Binding a minibinder to a Leptospira copper-binding protein

The surface covered by this binder is mostly helical. It takes in a largely nonpolar stretch near the target's N-terminus, tipped with basic residues, and a second patch farther along the chain where leucine, isoleucine and methionine lie among polar groups. The target is a four-helix bundle copper-binding protein from Leptospira, and its partner is a helical minibinder of 65 residues.

Target sequence: MNRKQFVTNSAALFAGASLLSNLAAEDHKHDPSMKMSSGNSKYSKALMSAIHCKLAAELCLSHCISEMAGGDKSLGSCASSTKEVIAACDAFISLASQNSSFTKKSAQLCAEICQSCAKECKKHADHHKECKDCMESCLSCAKEMAKV

Starting binder sequence: SLSFEEYYRMSADEMFVYIRYLLDQGRIDREEYDLLYRVTRELERRLSPHEFRFAFAAIMVGFLQ

Predicted structure:
């Protein structure tokens, strides 16, 4: 079974065999994939960097909440910073994927927020893997945002 | 490649960003891109949000293995 057949067979298992007829019916110049936003290609590396950073920030936020619930109040600023990163990355992902005229401004804000979060996460990176991972992802993301 | 958990956490918008990224990196060809795009749209339309994310993650792990 080739990997295209794997995709169609697996999708039919999850969503029903009638999915296959819909895939076949859209096999013309009206293919929805041809309406793909130019933003996803134009900003591909920055978008992937923002997605990775958002995922790392979510893990870090969950860790900070768990540690604070266990009595370690020192992670409050790190937790607040990860929430800001998540919001900034979400905004950039939405705007850049649409090739919005606001993409550059969003990238600039996202870079500043990522740099601030990396500074907060650095204080805890030696003792908390999730903070270290978030710090590293934020620094990488800020670099990619600067190129937008 | 990403883990199942990383795929599972993606929103629909992020899934389409990732699929395009694979094309731009040469990890999939245009026919595979068109297929993944259309399949992902159909899964989103037909499944609950939890089932959609699970299905996408399972397909991507198997597809890129």
């Amino acid at each position: 079974m080739n990997r295209k057949q794997f995709v169609t067979n697996s999708a039919a298992l999850f969503a029903g065999a009638s999915l296959l007829s819909n895939l076949a019916a859209e096999d013309h110049k009206h293919d929805p994939s041809m309406k793909m936003s130019s933003g996803n290609s134009k900003y591909s590396k920055a978008l992937m960097s923002a997605i990775h950073c958002k995922l790392a920030a979510e893990l870090c936020l969950s860790h900070c909440i768990s540690e604070m619930a266990g009595g370690d109040k020192s992670l409050g600023s790190c937790a607040s910073s990860t929430k800001e990163v998540i919001a900034a990355c979400d905004a950039f992902i939405s705007l850049a994927s649409q090739n919005s005229s606001f993409t550059k401004k969003s990238a600039q804000l996202c870079a500043e927020i990522c740099q601030s979060c990396a500074k907060e996460c650095k204080k805890h990176a030696d003792h908390h893997k999730e903070c270290k991972d978030c710090m590293e992802s934020c620094l990488s993301c800020a670099k990619e945002m600067a190129k937008v | 490649s990403l883990s199942f958990e990383e795929y599972y956490r993606m929103s629909a918008d992020e899934m389409f960003v990732y699929i395009r990224y694979l094309l731009d990196q040469g990890r999939i060809d245009r026919e595979e891109y068109d297929l993944l795009y259309r399949v992902t749209r159909e899964l989103e339309r037909r499944l609950s949000p939890h089932e959609f994310r699970f299905a996408f993650a399972a397909i991507m792990v198997g597809f890129l293995q």

Every structure and change in binding described here is predicted rather than measured. Each variant is compared with the template, the best design so far, and its swaps are carried forward only if it becomes the new template.

Y21->E with I59->S is likely to be highly detrimental to binding. In the template, Y21 of helix 2 rests on target M48, while I59 of helix 4 fits against target V7, S10, A11 and F14. The variant cannot be placed reliably on the target, perhaps because both nonpolar patches are offered polar partners.

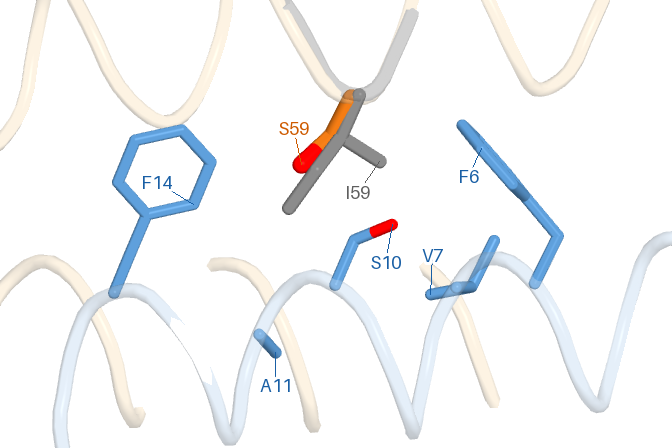
I59->S, with the variant laid onto the template's pose, showing the old side chain in gray, the new one in orange, and target F6, V7, S10, A11 and F14 in blue. Here and below, any dashes link polar atoms that lie close in one sampled model; a bond that most other predictions lack is treated as absent in the text.

In the model, E31->D with F63->M leaves the binder about as sticky as before. In helix 3, the shorter D31 gives up the salt bridge to target K4. In helix 4, M63 meets target R3, F6 and V7 just as phenylalanine does, suggesting that a ring is unnecessary there. The template is unchanged.

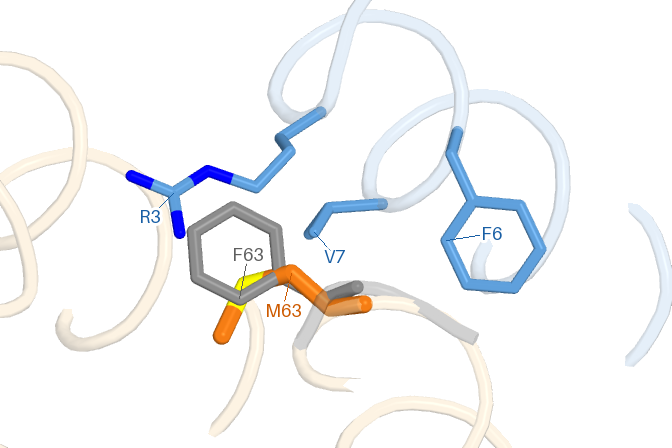
F63->M beside target R3, F6 and V7.

The R9->K, L35->E variant's predicted grip is looser. Lysine preserves the helix 1 contact with target L55. In helix 3, E35 still lies against target K4 and V7, but trades leucine's packing on T8 for a hydrogen bond, and binder E31 loses its salt bridge. A carboxylate beside valine may cost more in lost hydration than the new bond repays.

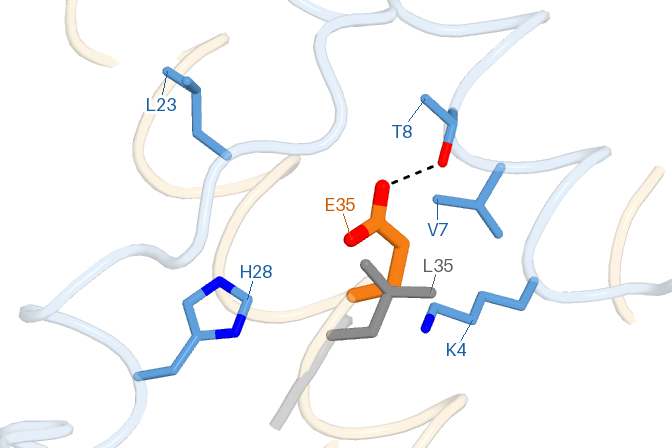
L35->E with target K4, V7 and T8.

If E14->R and G62->S are made, the binder is expected to bind far worse. E14, in helix 2, lies against target I51 and I93 and pairs with K54, while G62, in helix 4, only grazes target F6. No dependable pose emerges for the variant. Arginine may be repelled by the lysine, or either larger side chain may crowd its surroundings.

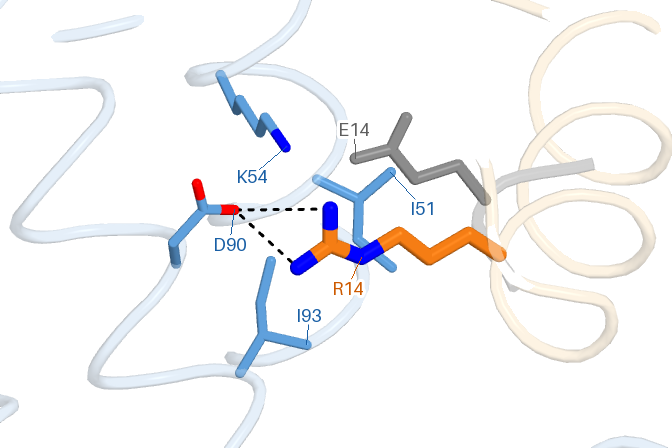
E14->R among target I51, K54, D90 and I93.

I28->G with A55->N is likely to harm binding severely. The template's loop residue I28 skims target R3, and A55 of helix 4 sits against target F14. The variant's placement is uncertain, but glycine could loosen the loop, and asparagine would bring a polar amide to a nonpolar contact.

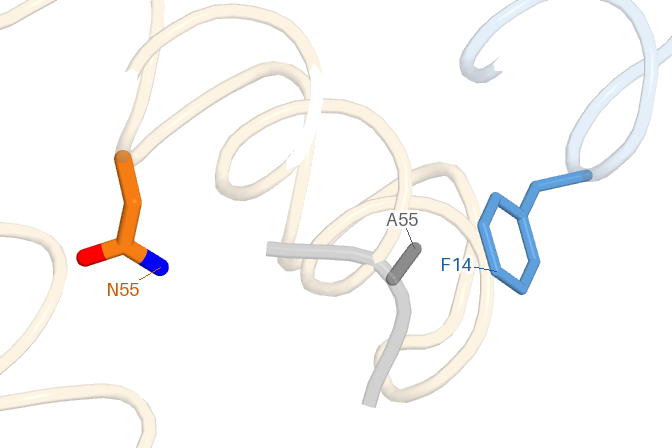
A55->N near target F14, with the variant laid onto the template's pose.

As modelled, L47->F with I59->F renders the binder much less sticky. L47, in a loop, covers target F14 and A15, whereas F47 hardly reaches F14. Binder F59 keeps most of isoleucine's partners but exchanges target A11 for F6. Both swaps remain hydrophobic, so shape is the more plausible difficulty.

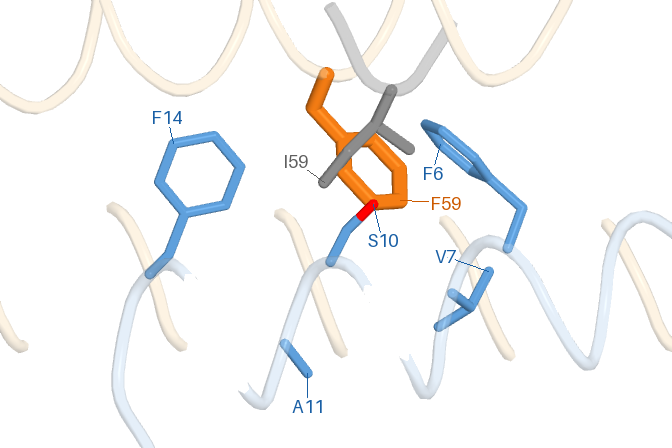
I59->F with target F6, V7, S10, A11 and F14.

The Y37->I, A58->F variant has a looser computed grip. Y37 of helix 3 lies on target P32 and M36, while isoleucine merely brushes M34. In helix 4, F58 extends alanine's contact with target F14 to F6 and S10, but binder R20 loses its hold on target S41. The added packing apparently fails to cover the losses.

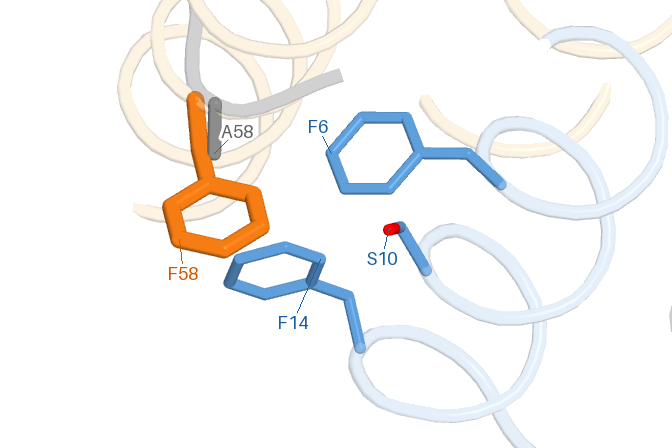
A58->F facing target F6, S10 and F14.

With R20->Y and F63->L, the binder is predicted to bind better. In helix 2, R20 touches target M36, N40 and S41, hydrogen bonding to the last; tyrosine instead lies across M36, S41 and S44. L63 retains the contacts with target R3, F6 and V7. A ring may cover the serine-rich patch at less cost in flexibility than arginine, although either swap could supply the gain. This variant becomes the template.

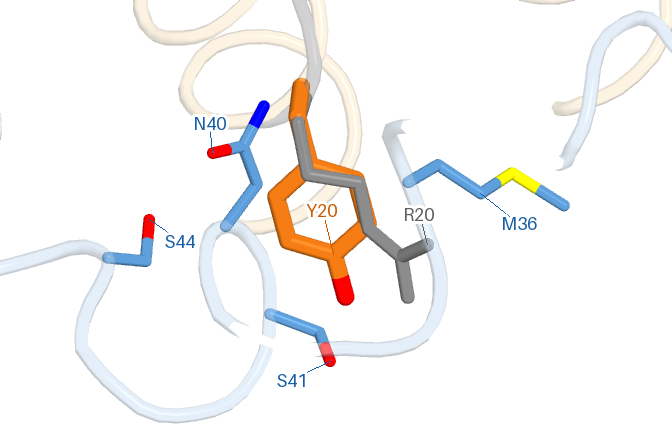
R20->Y beside target M36, N40, S41 and S44.

Relative to this template, V17->M with Y20->T is likely to be strongly detrimental. V17 of helix 2 fits against target L47 and I51, and the longer methionine shifts to M48 and I51. T20 finds no lasting partner in place of tyrosine's. Lengthening one side chain while shortening its neighbor may spoil the seating of the helix.

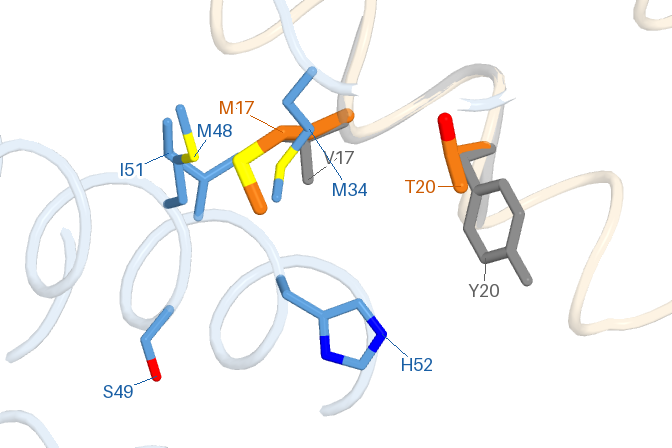
V17->M and Y20->T near target M34, M48 and I51, with the old binder laid onto the new pose.

R9->Q with A55->V makes the modelled binder less sticky. R9 lies on target L55 and, in this template, forms a salt bridge with E58; neutral glutamine scarcely reaches either. V55 still meets target F14, but binder L47 and A58 lose that ring, as though the branched side chain holds it away.

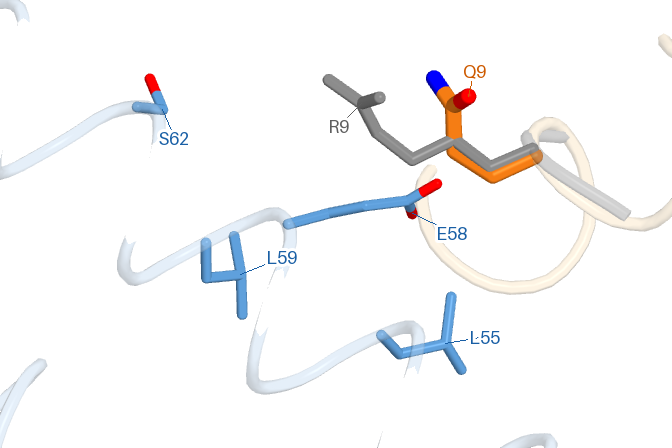
R9->Q with target L55, E58, L59 and S62.

The E31->D, E32->Y variant's predicted grip is far looser. These helix 3 glutamates pair with target K4 and R3, respectively, and both salt bridges disappear. Y32 lies against target R3, K4 and V7 and hydrogen bonds to the R3 backbone, while binder R27 loses its own bond to that residue. Since E31->D is tolerated alongside F63->M, suspicion falls on losing the charge at position 32, or both bridges together.

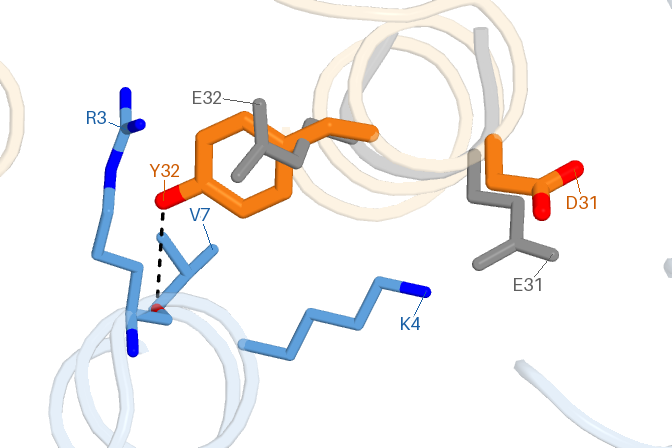
E32->Y and E31->D beside target R3, K4 and V7.

If E31->W and R38->H are made, the binder is expected to bind worse. Tryptophan forfeits the pairing with target K4 and settles on nothing else. R38, also in helix 3, leans on target L23 and hydrogen bonds to its backbone, whereas the shorter histidine touches target E26. Either lost polar interaction could contribute.

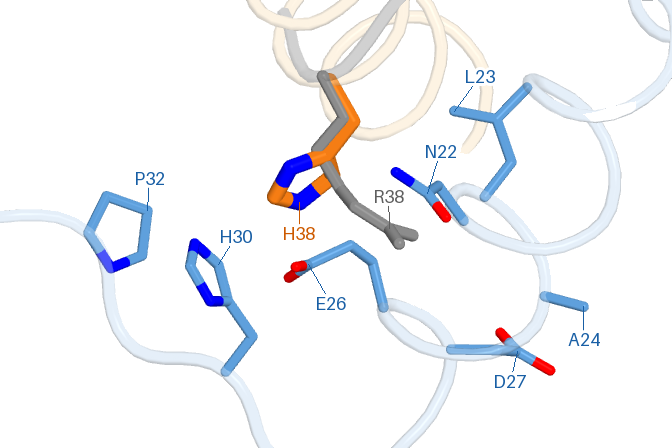
R38->H near target N22, L23 and E26.

Y20->R with A55->G is likely to weaken binding. The restored arginine hydrogen bonds to target S41 and touches N40, but lacks tyrosine's contacts with M36 and S44. Glycine removes the methyl group that meets target F14 and may destabilize helix 4. The result fits a preference for tyrosine at position 20 without isolating it.

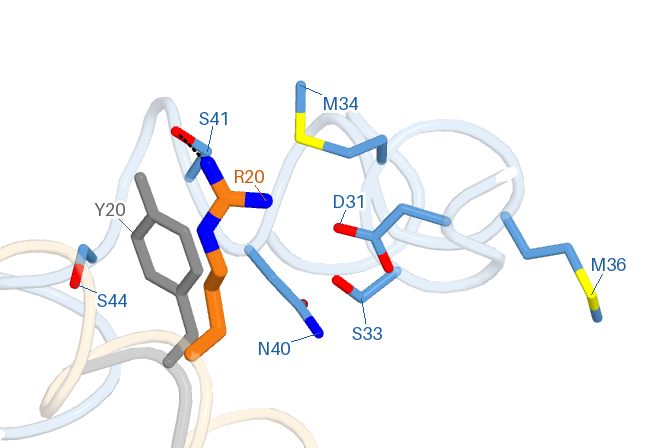
Y20->R among target M36, N40, S41 and S44.

In the prediction, Y33->H with L35->E renders the binder less sticky. Y33 of helix 3 rests on target M36, while histidine has no persistent contact. E35 again hydrogen bonds to target T8 in place of packing, and binder E31 again loses its salt bridge. The repetition suggests that glutamate is a poor substitute for this leucine.

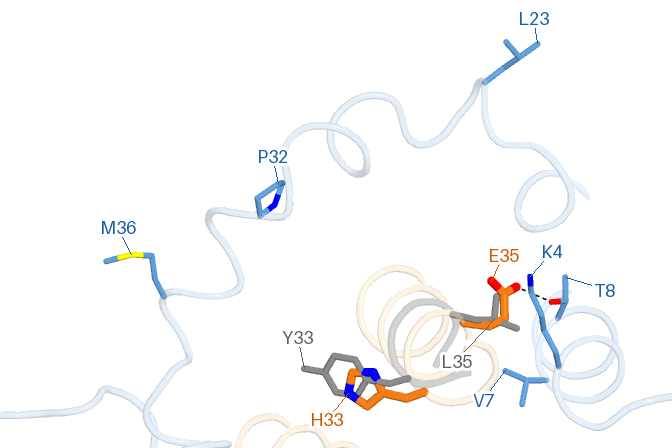
L35->E and Y33->H with target K4, V7, T8 and M36.

The Y21->F, L43->Q variant's computed grip is much looser. Phenylalanine preserves the contact with target M48. L43 of helix 3 sits on target A11, but glutamine only skirts A11, F14, A15 and L19, and binder I59 also loses target A11. A polar amide in such nonpolar surroundings is the likelier cause.

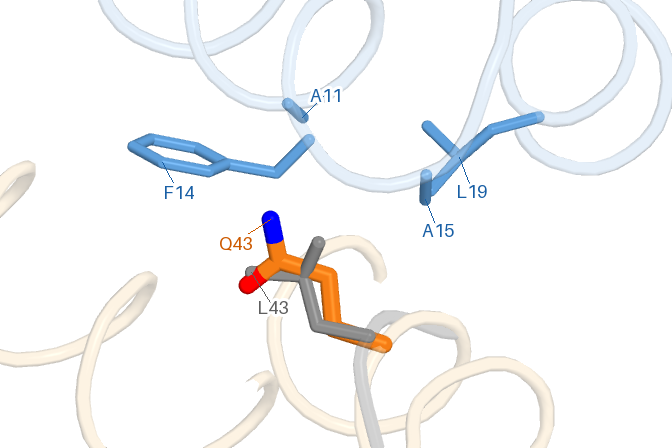
L43->Q facing target A11, F14, A15 and L19.

With L2->F and L43->A, the binder is predicted to bind far worse. In the N-terminal loop, L2 just grazes target L55, whereas phenylalanine settles against M48, H52 and L55. A43, however, falls short of target A11, and binder I59 once more loses that contact too. The shared loss suggests that leucine's bulk helps seat helices 3 and 4.

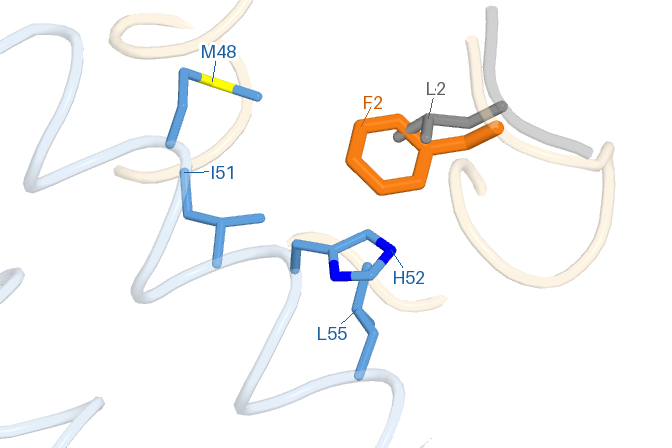
L2->F beside target M48, I51, H52 and L55.

E14->A with Y21->L is likely to be beneficial for binding. Alanine keeps the contact with target I93 and gives up I51 and the salt bridge to K54, but it also removes a negative charge close to target D90. L21 spreads over target S44, L47 and M48, where tyrosine meets only M48. Nearby, binder E5 and E6 gain contact with target L59. Relief of repulsion, broader packing or both may explain the gain, and this variant becomes the template.

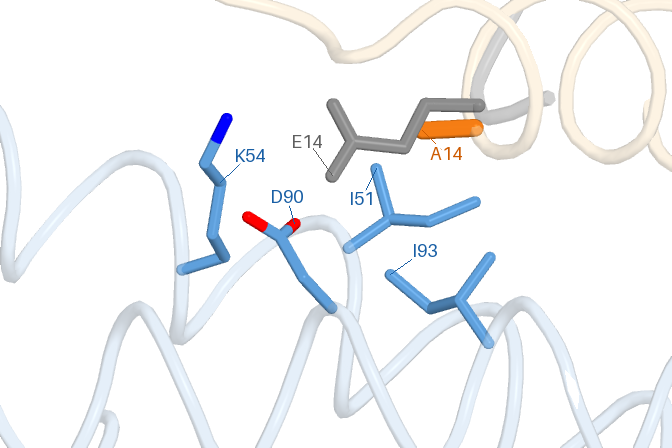
E14->A among target I51, K54, D90 and I93.

The best design overall carries E14->A, R20->Y, Y21->L and F63->L. It is predicted to bind far better than the starting design, and its interface is modelled with confidence.

Final binder sequence: SLSFEEYYRMSADAMFVYIYLLLDQGRIDREEYDLLYRVTRELERRLSPHEFRFAFAAIMVGLLQ

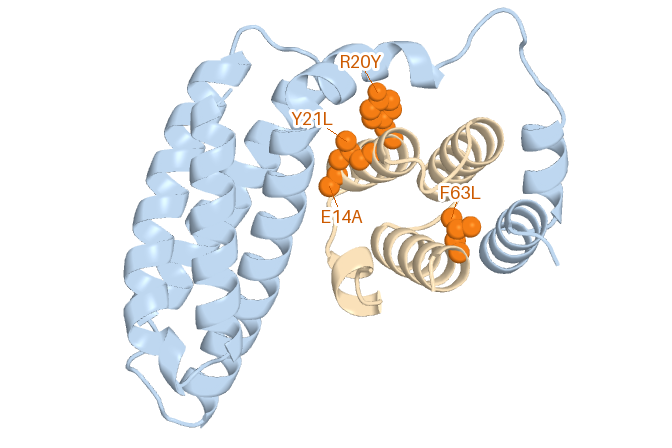
The whole final complex, with the target in pale blue, the binder in pale orange and the side chains that differ from the start as orange spheres.

Because the swaps come in pairs, the preferences of single positions remain inferences. Along the target's N-terminal helix, from V7 through A11 to F14, the predictions favor closely fitted nonpolar side chains: leucine at binder positions 35, 43 and 47, isoleucine at 59, and alanine at 55 and 58. Position 63 accepts leucine, methionine or phenylalanine. Target R3 and K4 appear to want acidic partners, especially binder E32, while arginines at binder positions 9 and 38 reach target E58 and the backbone of L23.

On the second patch, the predictions favor a largely uncharged face of binder helix 2, with alanine at 14, valine at 17, tyrosine at 20 and leucine at 21. They argue against putting polar groups into the nonpolar contacts, shortening binder Y20 or L43, and adding bulk around target F14, even where a larger side chain makes new contacts.